# Designing a nanobody against a Flammeovirga 8-oxo-dGTP diphosphatase

The target is 8-oxo-dGTP diphosphatase from Flammeovirga.

Target sequence: MKPIQVVAAVIIDDQQRLLITQRPLHKSQGGLWEFPGGKVENSESNEEALVREIKEELSVTITVGEFIDSCQHDYGNIVIELIAYFSKVKEGSIQLNEHIDMQWISVEELEQYEWAPADVPIVDKIKENLETKLEIK

Starting nanobody, numbered sequentially along the chain: QVQLVESGGGLVQSGDSLRLSCTASGRTIIFSTMGWYRQAPGKRRELVADIKIFGTTNYADSVKGRFTISRDNTKDTVYLQMNSLKPEDTAVYYCNAEEFSSGAEYWGKGTQVTVSS

Co-folded model of the target and the binder:
Amino acid sequence: MKPIQVVAAVIIDDQQRLLITQRPLHKSQGGLWEFPGGKVENSESNEEALVREIKEELSVTITVGEFIDSCQHDYGNIVIELIAYFSKVKEGSIQLNEHIDMQWISVEELEQYEWAPADVPIVDKIKENLETKLEIK
Amino acid sequence: QVQLVESGGGLVQSGDSLRLSCTASGRTIIFSTMGWYRQAPGKRRELVADIKIFGTTNYADSVKGRFTISRDNTKDTVYLQMNSLKPEDTAVYYCNAEEFSSGAEYWGKGTQVTVSS
């Protein structure tokens, strides 16, 4: 079974908060929290798909930043590959066109939310950055 | 291409303060761990301080309480405030940016700090 490619934006503001969004109650995984994004369409790059999806869902234009991780999740009937990027709002004011809620949260608050299963590995990857390690190079 | 440019180095007396700046161009630093490293003659390059994407800081034991790292993401600039300088702080100081996923690193060319007795 070929995975469906889905892109997600981890949008960060100037205060280092993360934007999280809550899935519509009537959709699969309804009421769970996710990073906003959507399916990559034919002929799109990942960046193109992400900019398009965020404009559709949130009415803003983003700058797509660094790749975070790519993780597959098996829902039984479908397999998705979630491909996540850091992002920043370039222009516009956020409007919720599809999601039922949003929050700007600190990274320490990530554990307070129920996440869509596909997003959990991305949440875990971000949390690894919180760990303090002393390195000698 | 990311370019990191350090400034603020110089010759100072023991006990003085100095502030280093590192300005990035080509990409924003908001998505990067930023750090300061130093290398004294005949020594290995060592971490002085870093600041993670979400603000956690780490310091080498030899500089704790004297040095403070900070970042201004709106100016794509990271700072190292160095107080109570000692001759053993003499080194070339390098700015470093580390990509989150790949761990790929970008280095500045360095700025000399010399602390005389």
């Amino acid at each position: 079974m070929k995975p469906i490619q889905v892109v997600a934006a981890v949008i960060i503001d100037d205060q280092q908060r993360l934007l999280i969004t809550q899935r519509p109650l009537h959709k699969s995984q309804g009421g769970l929290w996710e990073f906003p994004g959507g399916k990559v369409e034919n002929s799109e790059s990942n960046e193109e798909a992400l900019v398009r999806e965020i404009k559709e869902e949130l009415s803003v234009t983003i700058t797509v930043g660094e790749f975070i991780d790519s993780c597959q999740h098996d829902y039984g009937n479908i397999v998705i590959e979630l491909i996540a990027y850091f992002s920043k709002v370039k222009e516009g004011s956020i409007q919720l066109n599809e999601h039922i809620d949003m929050q700007w949260i600190s990274v320490e608050e990530l554990e307070q939310y129920e996440w869509a299963p596909a997003d959990v590995p991305i949440v875990d990857k971000i949390k690894e950055n919180l760990e303090t390690k002393l390195e000698i190079k | 291409q990311v370019q990191l440019v350090e400034s603020g180095g110089g010759l100072v007396q023991s006990g003085d303060s100095l502030r280093l700046s590192c300005t990035a161009s080509g990409r924003t630093i908001i998505f990067s761990t930023m750090g300061w490293y130093r290398q004294a003659p005949g020594k290995r390059r060592e971490l002085v301080a870093d600041i993670k994407i979400f603000g956690t800081t780490n310091y080498a034991d030899s500089v704790k309480g004297r040095f403070t790292i900070s970042r201004d993401n709106t100016k794509d600039t990271v700072y190292l405030q160095m107080n109570s300088l000692k001759p053993e702080d003499t080194a070339v100081y390098y700015c470093n940016a580390e990509e989150f996923s790949s761990g790929a690193e970008y280095w500045g060319k360095g700025t000399q700090v010399t602390v005389s007795s």

All structures and binding effects described here are computed, and only experiments could confirm them.

## 1. N58Q, E98D and F100L

With N58Q in CDR2 and E98D and F100L in CDR3, the nanobody is predicted to bind worse than the starting design. The changes are fairly conservative, and neither sequence docks convincingly, so contacts cannot explain the decline.

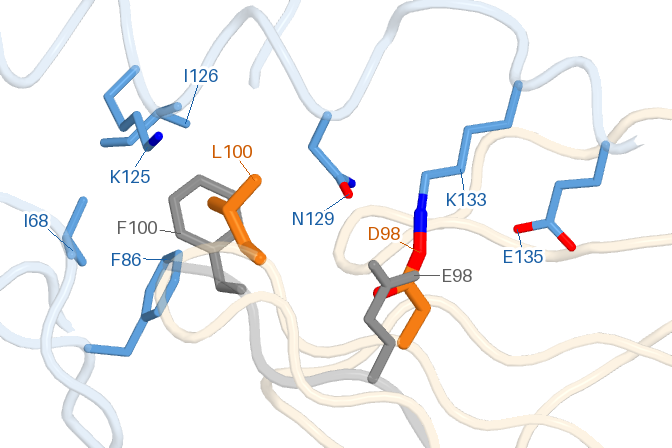
F100L and E98D near target I68, F86 and N129, with old side chains gray, new ones orange and target residues blue. Here and below, any dashes link polar atoms that lie close in one sampled model; the discussion ignores those that don't recur across predictions.

## 2. F54I and T57H

Predicted affinity falls with the CDR2 mutations F54I and T57H. One aromatic ring is removed and another added, but the binder's placement remains too uncertain to interpret either.

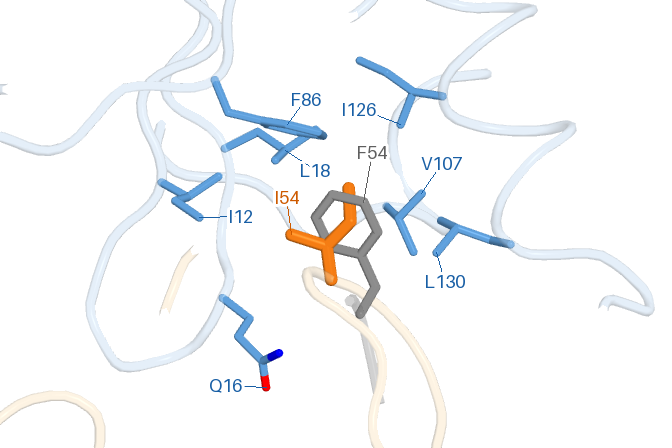
F54I beside target I12, L18, F86 and V107.

## 3. F31G, F54W and F100H

Combining F31G, F54W and F100H leaves predicted binding about the same. A phenylalanine changes in every CDR without producing a reliable pose, so the starting design stays.

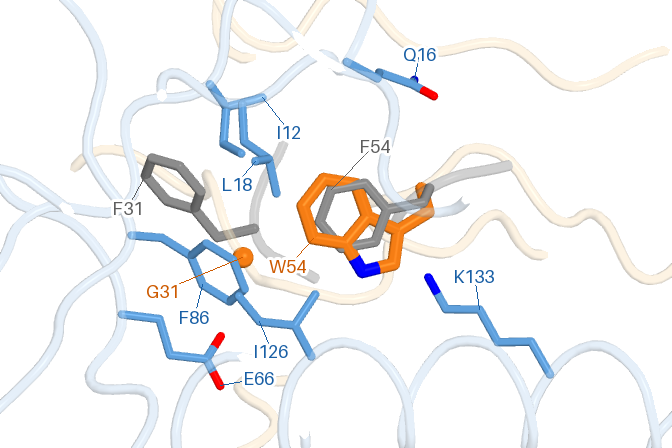
F54W and F31G with target I12, L18, E66 and F86.

## 4. F31I, Y59N and S101R

The variant carrying F31I, Y59N and S101R is predicted to bind more weakly. It sheds aromatic surface and adds positive charge to CDR3, but offers no trustworthy contacts to account for the result.

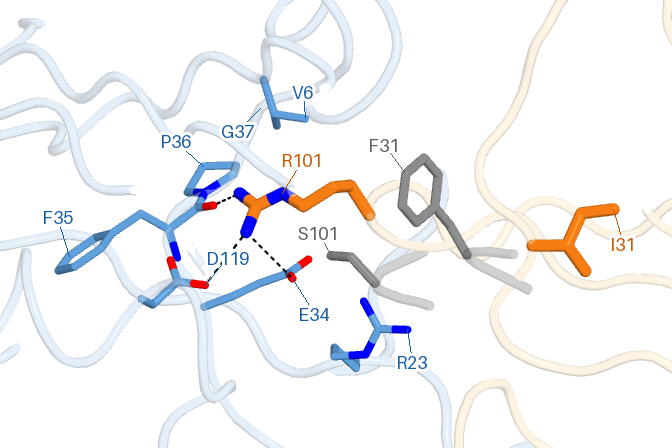
S101R and F31I near target R23, E34 and F35, with the old binder superposed on the new pose.

## 5. Y59D and E99W

Y59D and E99W make little difference to predicted affinity. CDR2 gains an acid and CDR3 trades one for a large ring, yet the docking is still unresolved. The starting sequence is kept.

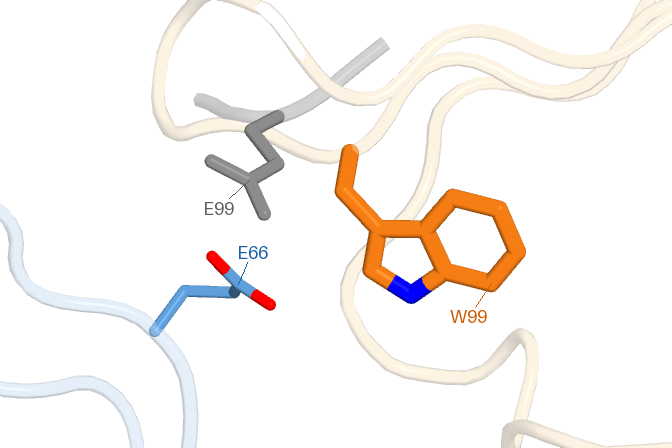
E99W and target E66.

## 6. D50G and F54L

With D50G and F54L in CDR2, the nanobody is predicted to bind better and becomes the best design so far. A credible pose now appears. Binder L54 sits on a hydrophobic patch formed by target I12, L18 and V107, while G50 only grazes target L134. Leucine suits that patch, and removing a carboxylate near L134 may also help, though the two effects cannot be separated.

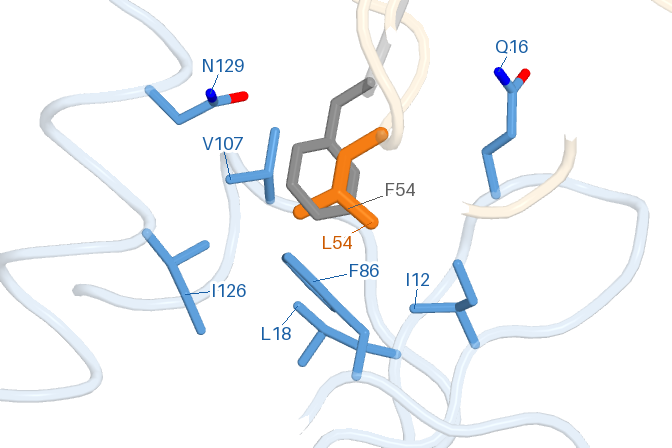
F54L with target I12, L18 and V107.

## 7. I53L, L54F and S101F

Predicted affinity rises with I53L, L54F and S101F, and all three are carried forward. In CDR3, binder S101 hydrogen-bonded to target E66 and lay against F67. F101 bonds to E66 through its backbone and packs against target E66, I68, F86, K125, I126 and N129, a broad surface that plausibly rewards a large ring.

The restored F54 keeps the leucine's contacts and also reaches target Q16, F86 and L130. Like the isoleucine before it, L53 rests on F86, and it adds a backbone hydrogen bond to Q16. Binder F100 gains a backbone bond to target E66, while R27 loses its salt bridge to that residue.

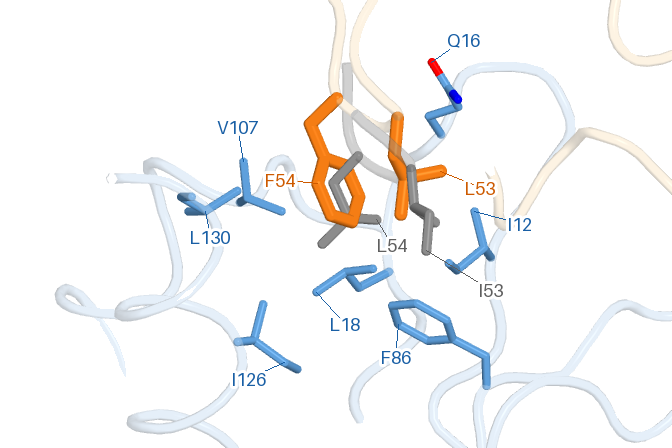
L54F and I53L among target I12, Q16, L18, F86 and L130.

## 8. I30F and I51Y

Adding I30F in CDR1 and I51Y in CDR2 gives a variant predicted to bind more tightly, the new best design so far. Binder F30 retains the isoleucine's packing on target I12 and K88 but leaves D13. Where I51 only brushed target L134, Y51 hydrogen-bonds to Q16, and the binder's backbone bond to Q16 passes from L53 to F54. The added polar contact may contribute, but either mutation could be responsible.

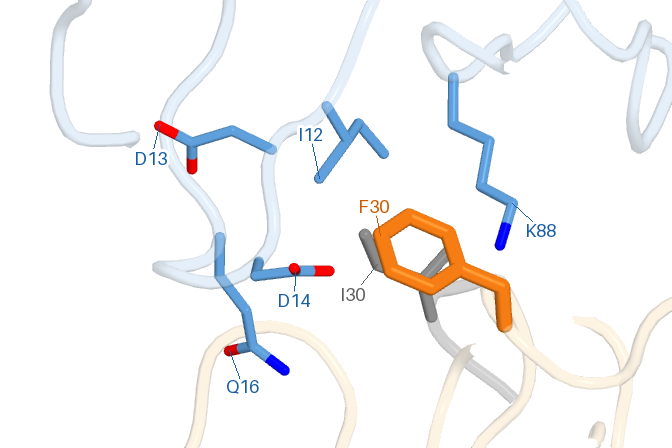
I30F near target I12, D13 and K88.

## 9. I29V, F31S and N58I

The combination I29V, F31S and N58I is predicted to bind better and is carried forward. Binder position 29 has no persistent contact before or after. F31 covered target I12, G65, F86, S87 and K88, whereas S31 touches only F86, and the neighboring F30 now occupies that whole surface. Binder R27 gains a salt bridge to target E47 and a hydrogen bond to the V64 backbone, and T28 settles on G65.

My reading is that the smaller residue lets CDR1 seat differently. In CDR2, I58 also packs on target L134, which the asparagine hardly reached, so that hydrophobic contact may share the credit.

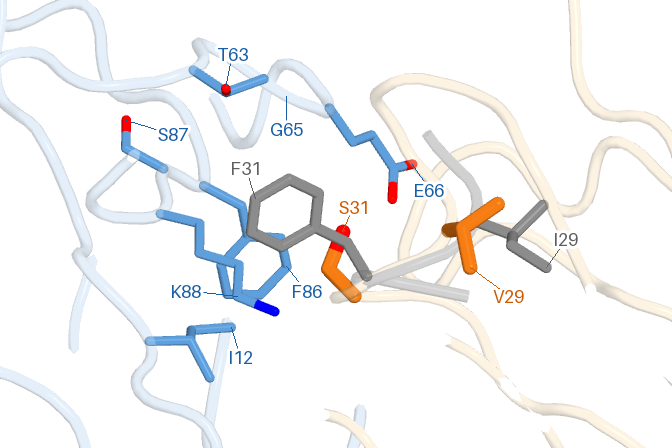
F31S and I29V near target G65, F86, S87 and K88.

## 10. Y51L, F101S and S102F

Predicted affinity falls sharply with Y51L, F101S and S102F. Binder Y51 is by now only marginally in contact, as is L51, so CDR3 is the likelier cause. S101 hydrogen-bonds to the backbone of target F67 and I68 but gives up the ring's broad packing. F102 lies on F67, and the backbone bond that S102 made to E66 is gone. A ring one position along appears to be a poor substitute.

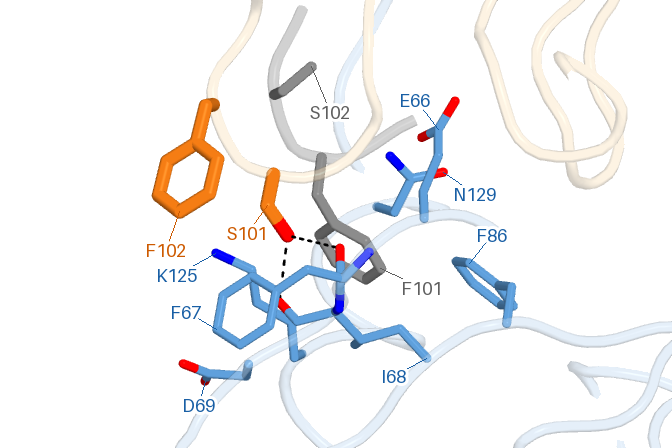
F101S and S102F beside target E66, F67, I68 and F86.

## 11. L53D and F100A

With L53D and F100A, the nanobody is predicted to bind far worse, and it no longer docks reliably. Binder L53 lay against target Q16 and F86, and F100 against F86, N129 and L130. Putting a charge at one position and trimming the other to a methyl group probably strips hydrophobic cover from around F86.

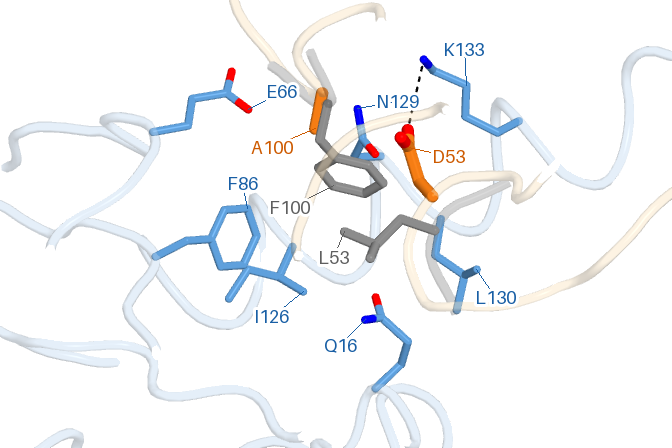
F100A and L53D around target Q16, F86, N129 and L130.

## 12. S31D, G50Q and F54G

S31D, G50Q and F54G bring a large drop in predicted affinity. Binder G54 keeps the backbone bond to target Q16 but has no side chain to cover L18, V107 and L130. D31 hydrogen-bonds to the backbone of target E66, at the price of placing two negative charges close together. Q50, like the glycine, scarcely meets L134. Lost packing and repulsion could both matter, and binder R27 also lets go of E47 and V64.

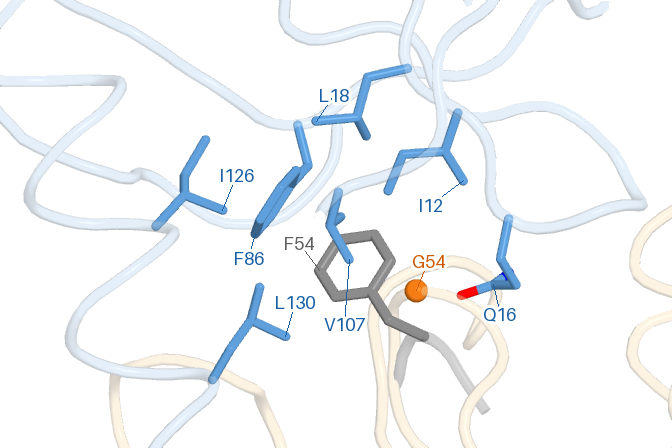
F54G at target Q16, L18, V107 and L130.

## 13. S31F, L53I and F101S

The variant with S31F, L53I and F101S is predicted to bind much more weakly. Binder F31 does not regain its former surface and only skims target E66, while I53 shifts from Q16 and F86 to I12. S101 touches target F67 and makes a backbone bond to K125, little apparent compensation for the ring's packing. Binder R27 again loses E47 and V64.

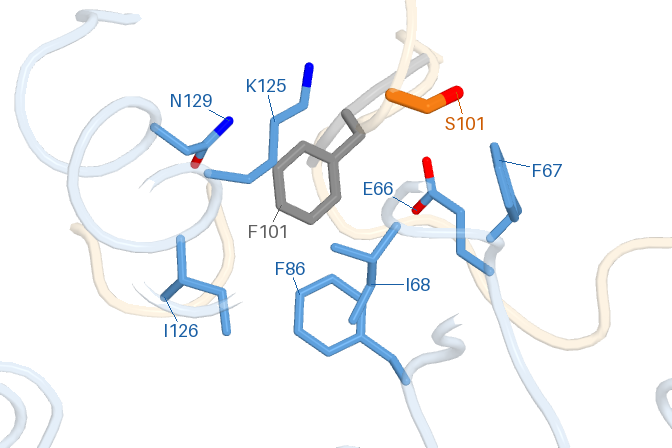
F101S with target F67, I68, F86 and K125.

## 14. F30Y, S31G and F101Y

Predicted binding is far worse after F30Y, S31G and F101Y. Binder Y30 keeps target G65, F86 and K88 and gains a backbone bond with E66, but loses I12 and S87. G31 makes only glancing contact. Y101 moves to target F67, I68 and D69, away from F86 and I126. The added hydroxyls may be hard to accommodate where the phenylalanines sit, although glycine could also loosen CDR1.

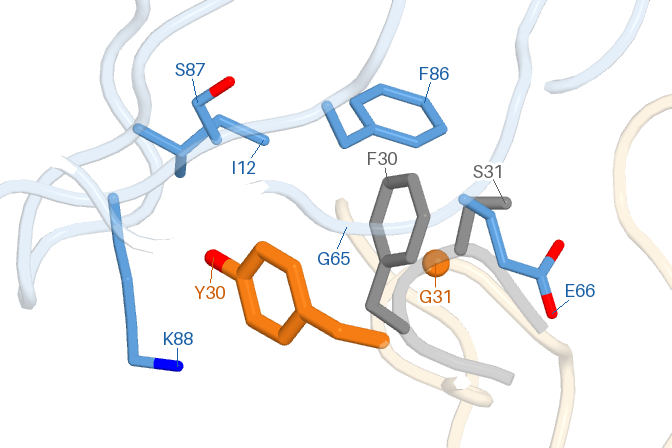
F30Y and S31G near target I12, G65, F86 and K88, with the old binder superposed on the new pose.

## 15. S31F, T33I and N96P

With S31F, T33I and N96P, predicted affinity falls steeply. Binder F31 now spreads over target I12, G65, F86, S87 and K88, and I33 adds T132 to the threonine's L134 contact. However, binder R27 loses E47 and V64 and T28 leaves G65, consistent with bulk at 31 displacing the loop. N96 hardly touched target K137 and P96 has no lasting contact, but proline could distort the base of CDR3.

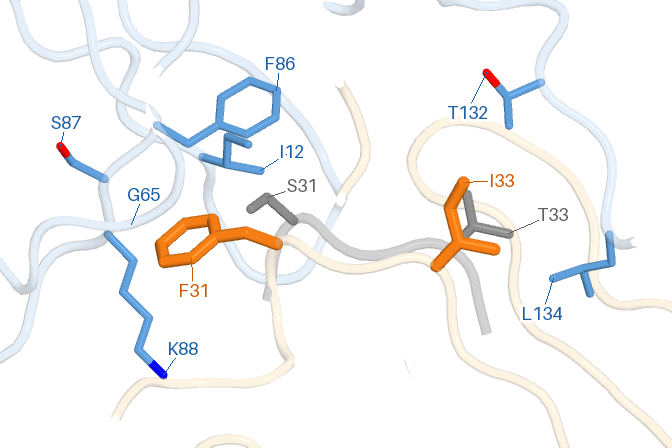
S31F and T33I with target I12, F86, K88, T132 and L134.

## 16. Y51I and K52L

The CDR2 pair Y51I and K52L is predicted to bind much worse. Binder K52 hydrogen-bonded to the backbone of target L130 and T132 while lying along L134. Leucine preserves the packing but has no amine to offer those carbonyls. That seems the likelier cost, since I51 gives up only faint contacts, though the binder's R27 interactions disappear too.

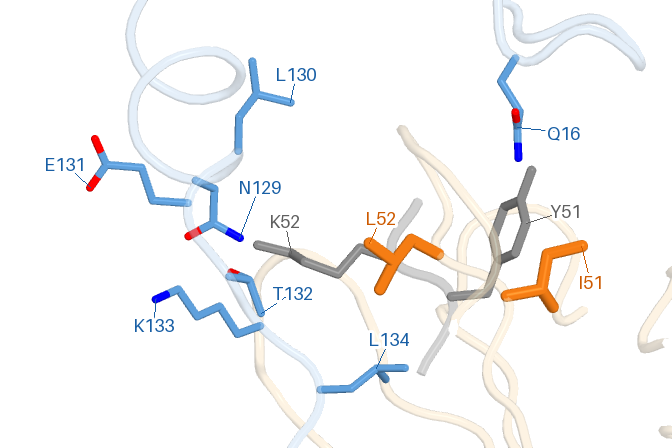
K52L and Y51I near target L130, T132 and L134.

## 17. R27Q, F30S and L53F

R27Q, F30S and L53F together lower predicted affinity greatly. Neutral Q27 cannot replace the binder's salt bridge to target E47 and only brushes V64 and E66. S30 trades the ring's packing on target I12, G65, F86, S87 and K88 for a backbone bond to Q16. F53 leaves Q16 and F86 for target K133. Any of these losses could contribute.

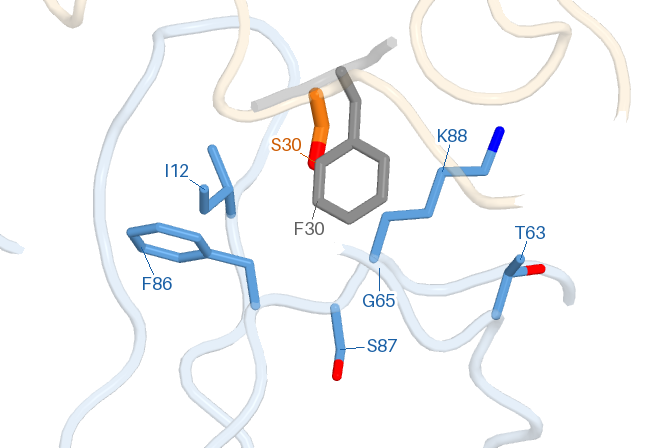
F30S beside target I12, G65, F86, S87 and K88.

## 18. T28S, G50D and F101S

After T28S, G50D and F101S, the nanobody is predicted to bind far more weakly. Binder S28 loses the threonine's packing on target G65 and E66, and D50 finds no stable partner. S101 keeps its backbone bond to E66 but none of the ring's packing, which suggests that the bond alone is insufficient. CDR1 also shifts, with R27 losing target E47 and V64 and F30 losing I12.

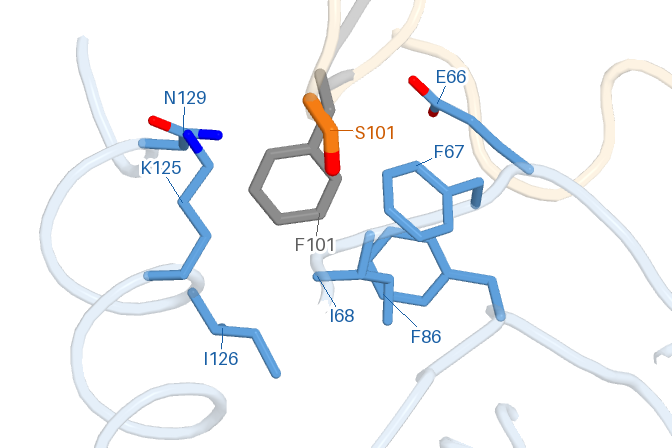
F101S among target E66, I68, F86, K125 and I126.

## What the predictions favor

The best design overall is variant 9, which has a confident modelled interface and is predicted to bind far better than the start.

Final sequence: QVQLVESGGGLVQSGDSLRLSCTASGRTVFSSTMGWYRQAPGKRRELVAGYKLFGTTIYADSVKGRFTISRDNTKDTVYLQMNSLKPEDTAVYYCNAEEFFSGAEYWGKGTQVTVSS

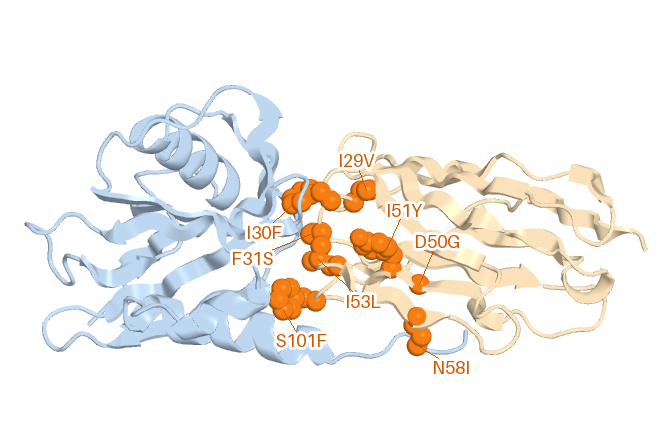
The final complex, with the target pale blue, the binder pale orange and side chains that differ from the start as orange spheres.

Because every variant combines mutations, individual preferences are inferences. The predictions favor hydrophobic coverage of target F86 and its surroundings by all three CDRs. Binder F30 covers target I12 and F86 through K88, L53 rests on Q16 and F86, and F54 covers L18, V107 and L130. F100 and F101 lie between F86 and the helix bearing K125, I126 and N129. A small serine at binder 31 appears to leave room for CDR1 to seat, and I58 gives target L134 a nonpolar partner.

Polar contacts surround this core. Binder R27 pairs with target E47, K52 donates hydrogen bonds to the L130 and T132 backbone, and E98 and E105 pair with K137. The binder's backbone engages target Q16 at positions 54 and 55, and E66 at 100 through 102.

The changes to avoid, as far as these predictions go, are shrinking the phenylalanines at 30, 54, 100 and 101, swapping those at 30 and 101 for tyrosine, and removing the basic side chains at 27 or 52. Bulk at 31, aspartate at 31, 50 or 53, and proline at 96 also accompany weaker predicted binding.